# Mutating a minibinder against an archaeal PadR protein

The target is an archaeal transcription regulator PadR N-terminal domain-containing protein.

Target sequence: MFVAMFVDIEHPHEHYKPYHHHPHHKDVEPPPLPPIRGLLSLAILCLIKQKPTYGSQVYQDLKEKFGLAAPRPLIYTLLRRLEKGGLVTSTWEIPESGPARRVYRITEEGLDILKDAAVKLREIIPLIEKIIKAIEEN

Starting minibinder: SRARLIAAARGKGYYVEVVEKDGNYYLMYMENEDAQEAHAFKVKKSQVETEADILKVAEEAKAIVENQ

All structures and binding outcomes here are computed predictions, not laboratory measurements.

## 1. Lys21Trp and Met30Tyr

With Lys21Trp in strand 2 and Met30Tyr in strand 3, the binder underperforms the starting design in silico by a wide margin. Position 21 trades a hydrogen bond to the backbone of target Trp92 for contact with target Ile94. Tyr30 stays against Trp92 and adds a hydrogen bond to target Arg102, but binder Glu37 loses touch with target Ser56 and Arg101. The bulky rings may shift the fit.

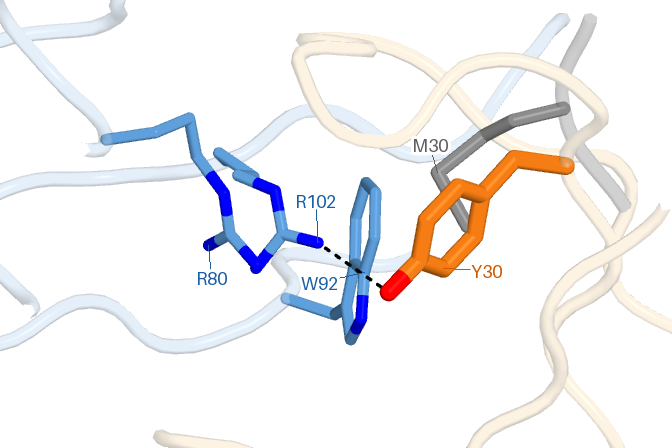
Binder Met30Tyr, with the old side chain in gray, the new one in orange, and target Arg80, Trp92 and Arg102 in blue. In every panel, a dashed line is a polar contact in that particular model; some don't hold up in repeat predictions, and the text doesn't count them.

## 2. Glu17Leu and Gln36Arg

Pairing Glu17Leu in strand 2 with the loop mutation Gln36Arg makes predicted binding much weaker, and no reliable pose emerges. Leucine cannot reproduce Glu17's salt bridges to target Arg80 and Arg102 or its hydrogen bond to target Trp92. Gln36 nestles among target Gly55, Ser56, Tyr76, Leu79 and Tyr104, where arginine may be too long. Either change could be responsible.

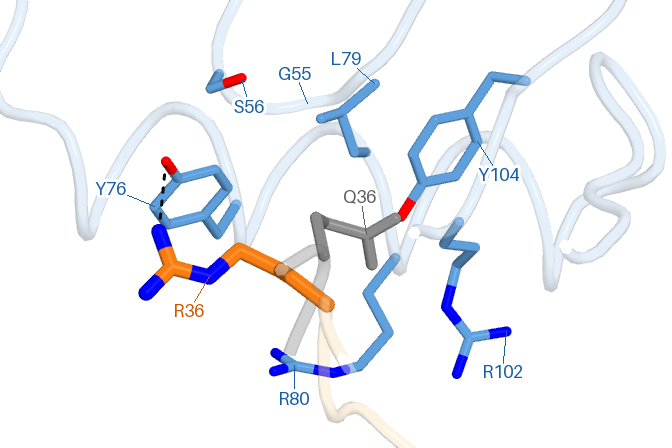
Binder Gln36Arg among target residues including Gly55, Ser56, Tyr76 and Tyr104.

## 3. Lys21Arg and Ala38Tyr

The mutant carrying Lys21Arg and, in strand 4, Ala38Tyr badly underperforms in silico and cannot be placed with confidence. Ala38 lies against target Trp92 while its backbone hydrogen-bonds to that of target Ala100. Such a close approach may leave little room for tyrosine, although the milder change at 21 could also contribute.

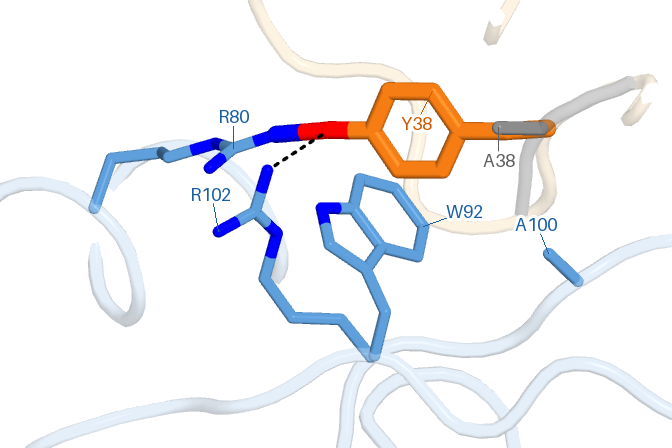
Binder Ala38Tyr with target Arg80, Trp92, Ala100 and Arg102.

## 4. Arg2Tyr and Met28Leu

Arg2Tyr in the N-terminal loop and Met28Leu in strand 3 give stronger predicted binding, and this mutant becomes the incumbent, the design to beat. Neither residue at position 2 contacts the target steadily. Leu28 keeps methionine's contacts with target Trp92 and Ile94 and adds Ala100. Binder Val19 also meets Trp92 and Ile94, while binder Lys21 moves its hydrogen bond from the backbone of Trp92 to that of Ile94. Better hydrophobic packing is plausible, but neither mutation can take sole credit.

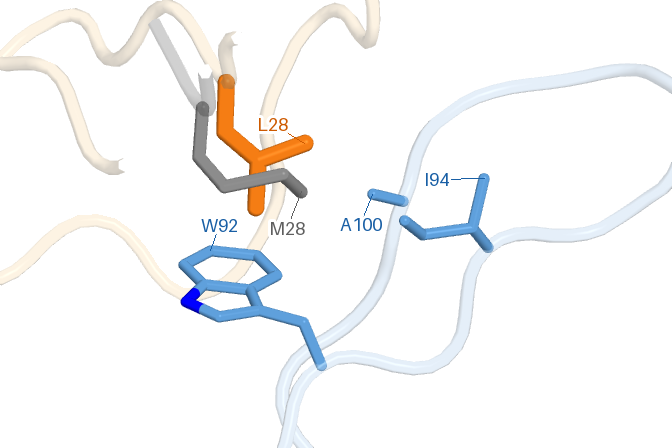
Binder Met28Leu beside target Trp92, Ile94 and Ala100.

## 5. Lys12Glu and Asp34Asn

Two loop mutations, Lys12Glu and Asp34Asn, together outperform the incumbent in silico and are both kept. Position 12 has no lasting target contact before or after. Asn34, like aspartate, touches target Tyr76 and Arg80 and hydrogen-bonds to Thr77, so local contacts do not explain the gain. Elsewhere, binder Tyr2 reaches target Thr91, binder Glu17 regains its original salt bridge to Arg80, and binder Val19 loses its new contacts.

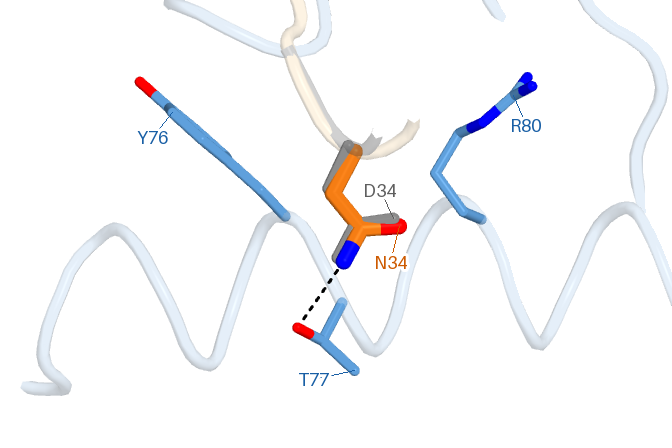
Binder Asp34Asn with target Tyr76, Thr77 and Arg80.

## 6. Glu37Lys and Ala38Ile

When strand 4 takes Glu37Lys and Ala38Ile, predicted binding is far weaker and the pose becomes uncertain. In the incumbent, Glu37 hydrogen-bonds to target Ser56 and rests against target Pro99 and Arg101. Lysine would put a positive charge near that arginine, and branched isoleucine may crowd target Trp92.

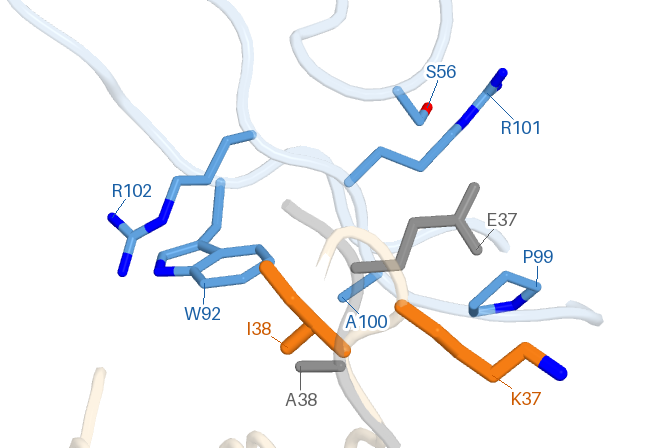
Binder Glu37Lys and Ala38Ile laid onto the earlier pose, with target residues including Ser56, Trp92 and Arg101.

## 7. Tyr2Arg and Leu28Gln

Tyr2Arg with Leu28Gln leaves predicted binding about the same, so the incumbent stays. Its Tyr2 touches target Thr91, Glu93, Val103 and Arg105, hydrogen-bonding to the last. Arg2 still meets Thr91 and Arg105, but loses that bond and brings like charges together. Gln28 lies against target Trp92 as leucine does. The contacts do not explain why the pair costs so little.

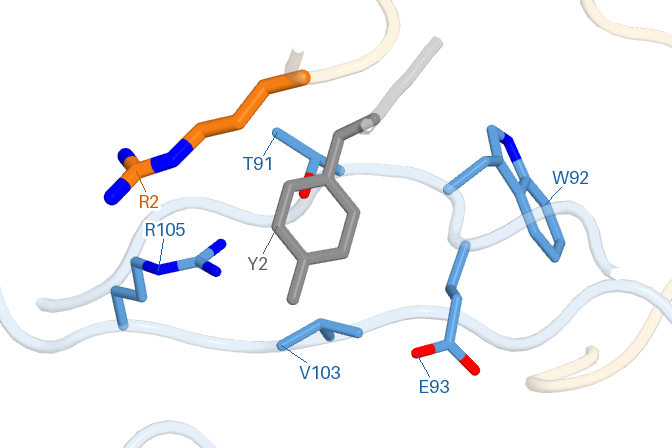
Binder Tyr2Arg with target Thr91, Trp92, Glu93, Val103 and Arg105.

## 8. Leu28His and Glu37Arg

Combining Leu28His and Glu37Arg yields a mutant that greatly underperforms in silico. His28 touches target Ile94 and Ala100 as well as Trp92. Arg37 stays against target Ser56, Pro99 and Arg101 but lacks the hydrogen bond to Ser56. That loss and repulsion from Arg101 may outweigh the added packing, though histidine could share the blame.

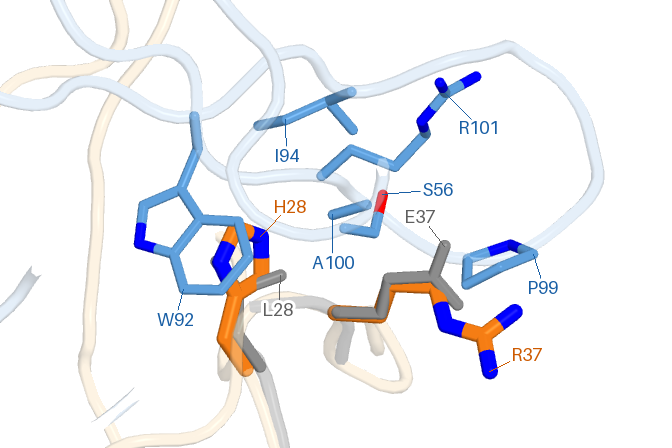
Binder Glu37Arg and Leu28His with target residues including Ser56, Trp92, Ile94 and Arg101.

## 9. Tyr2Asp and Gln36Asp

With Tyr2Asp and Gln36Asp, predicted binding is weaker. Asp2 touches only target Thr91. Asp36 keeps the backbone bond to target Arg102 and gains a hydrogen bond to the backbone of target Gly55, but no longer reaches Ser56, Leu79 or Tyr104. Binder Asn34 and Glu37 also lose target Tyr76 and Ser56, respectively. Aspartate may be too short at either site.

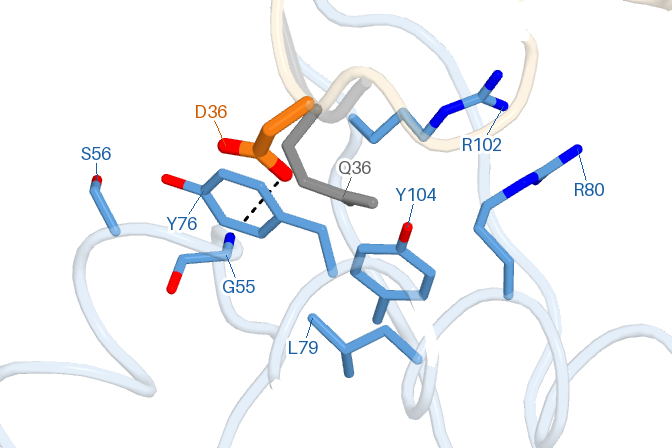
Binder Gln36Asp among target residues including Gly55, Tyr76, Arg102 and Tyr104.

## 10. Asn34Asp

The single reversion Asn34Asp performs on a par with the incumbent in silico, and asparagine stays. Both residues touch target Tyr76 and Arg80 and hydrogen-bond to Thr77, so charge here seems unimportant. This hints that Lys12Glu contributes to the gain in mutant 5, perhaps through long-range attraction to the target's arginines.

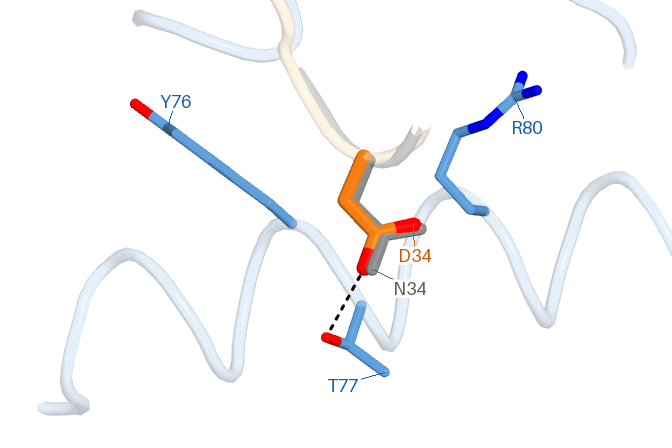
Binder Asn34Asp with target Tyr76, Thr77 and Arg80.

## 11. Lys21Leu and Ala35Glu

Lys21Leu and the loop mutation Ala35Glu make little difference to predicted binding, and neither is kept. Leu21 settles against target Ile94, which lysine only grazes. Position 35 hydrogen-bonds to target Arg102 through its backbone with either side chain. Binder Glu17 loses its salt bridge to target Arg80, possibly offsetting the extra packing.

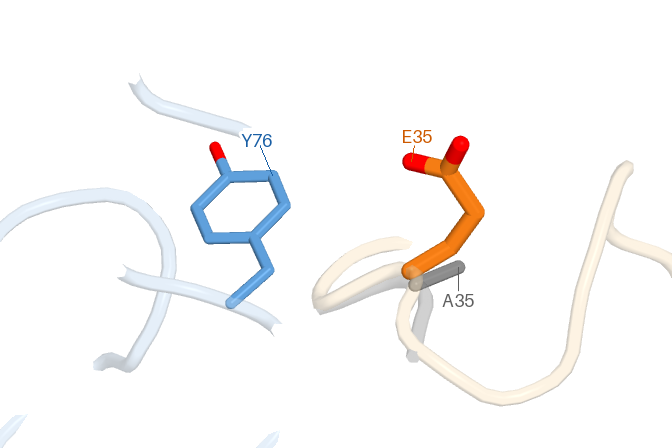
Binder Ala35Glu near target Tyr76.

## 12. Ala3Ser

On its own, Ala3Ser in the N-terminal loop outperforms the incumbent in silico and is carried forward. Ala3 meets target Trp92 through a backbone-to-backbone hydrogen bond. Ser3 also bonds to that residue's backbone and now nestles against it. Its small hydroxyl group may offer a closer polar fit without crowding.

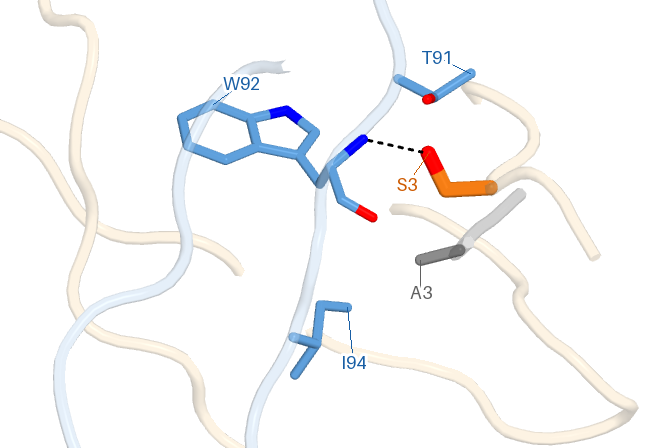
Binder Ala3Ser beside target Thr91, Trp92 and Ile94.

## 13. Ala38Met

Ala38Met alone makes predicted binding much weaker. Methionine preserves the contact with target Trp92 and the backbone bond to target Ala100. However, binder Glu17 loses its salt bridge to target Arg80, while binder Lys21 gains a hydrogen bond to the backbone of target Ile94. Extra bulk probably nudges the interface out of position, which also fits the mutants carrying tyrosine or isoleucine here.

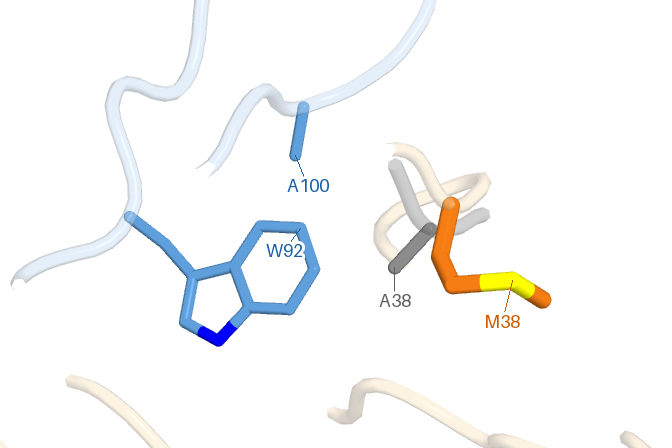
Binder Ala38Met with target Trp92 and Ala100.

## 14. Glu17Trp and Leu28Asp

The Glu17Trp and Leu28Asp mutant underperforms severely in silico, with no dependable pose. Tryptophan removes the charge that pairs with target Arg80 and Arg102, while aspartate puts a charge where leucine covers target Trp92. Both changes are plausibly costly.

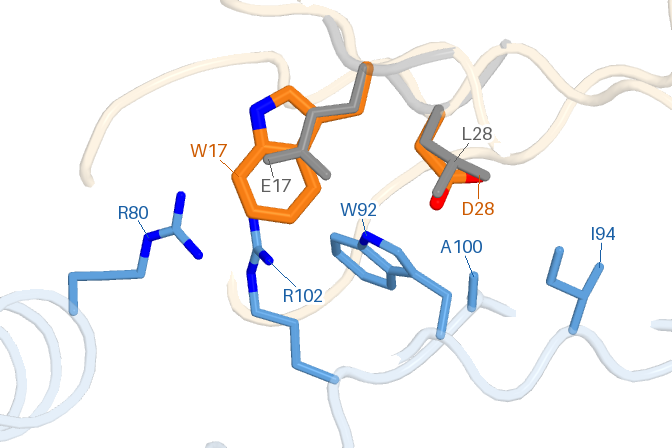
Binder Glu17Trp and Leu28Asp laid onto the earlier pose, with target residues including Arg80, Trp92 and Arg102.

## 15. Glu17Asp and Leu28Arg

For Glu17Asp with Leu28Arg, predicted binding is far weaker and the binder's placement is unresolved. Aspartate keeps the negative charge but may be too short to bridge target Arg80 and Arg102. Arginine at 28 may be poorly suited to the hydrophobic surface around target Trp92. The two effects cannot be separated.

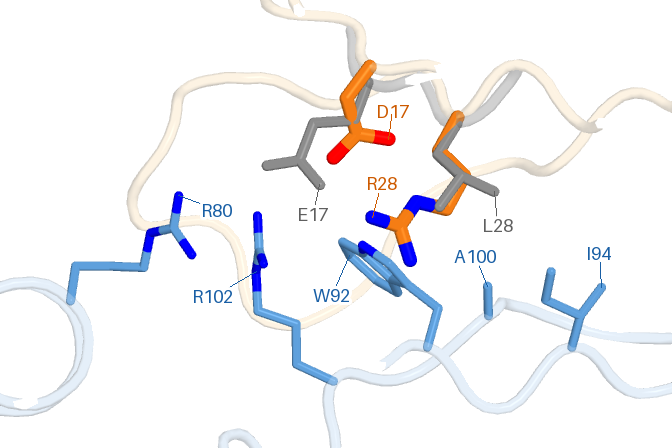
Binder Leu28Arg and Glu17Asp laid onto the earlier pose, with target residues including Arg80, Trp92 and Arg102.

## 16. Tyr2Leu

Tyr2Leu underperforms the incumbent in silico. Tyrosine lies against target Thr91 and Arg105 and hydrogen-bonds to the latter, whereas leucine finds no stable partner. Binder Glu17 and Val19 gain packing against target Trp92, but the salt bridge to target Arg80 disappears. Since arginine is tolerated in mutant 7, this position may need length and a polar tip.

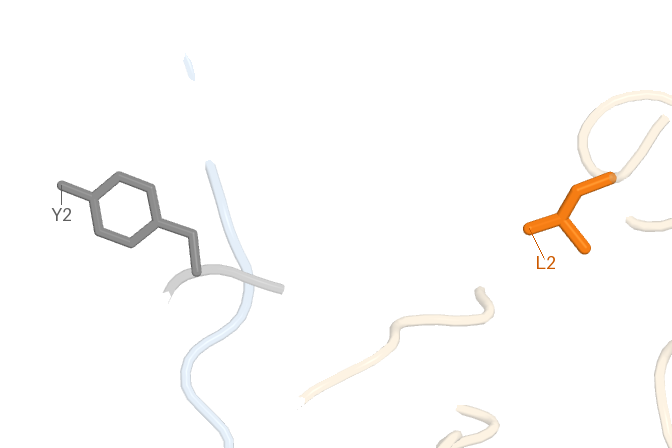
Binder Tyr2Leu, with the old binder laid onto the new pose and no target residue close enough to draw.

## What this target wants from a binder

The best design is mutant 12, which carries Arg2Tyr, Ala3Ser, Lys12Glu, Met28Leu and Asp34Asn. Its predicted binding is far stronger than the starting design's, and its interface is modelled with confidence.

Final minibinder: SYSRLIAAARGEGYYVEVVEKDGNYYLLYMENENAQEAHAFKVKKSQVETEADILKVAEEAKAIVENQ

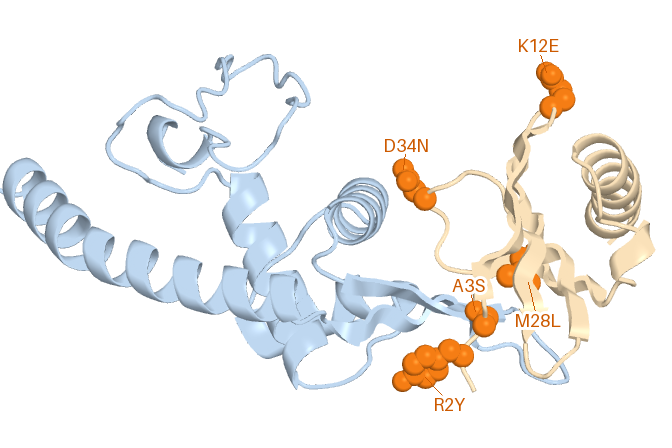
The final complex, with the target in pale blue, the binder in pale orange and side chains that differ from the start as orange spheres.

The predictions favor a binder that surrounds target Trp92 with Ser3, Leu28, Met30 and a small Ala38, while binder Tyr26 covers target Ile94. They also favor keeping Glu17 between target Arg80 and Arg102, Gln36 within reach of target Tyr104, and Glu37 beside target Ser56 and Arg101, although those binder positions change only in double mutants. Tyrosine at binder position 2 suits target Thr91 and Arg105, and position 34 accepts asparagine or aspartate.

The clearest things to avoid in the binder are bulk at 38 and leucine at 2. The double mutants also argue against positive charge at 37, charged residues at 28, and replacing Glu17 or Gln36.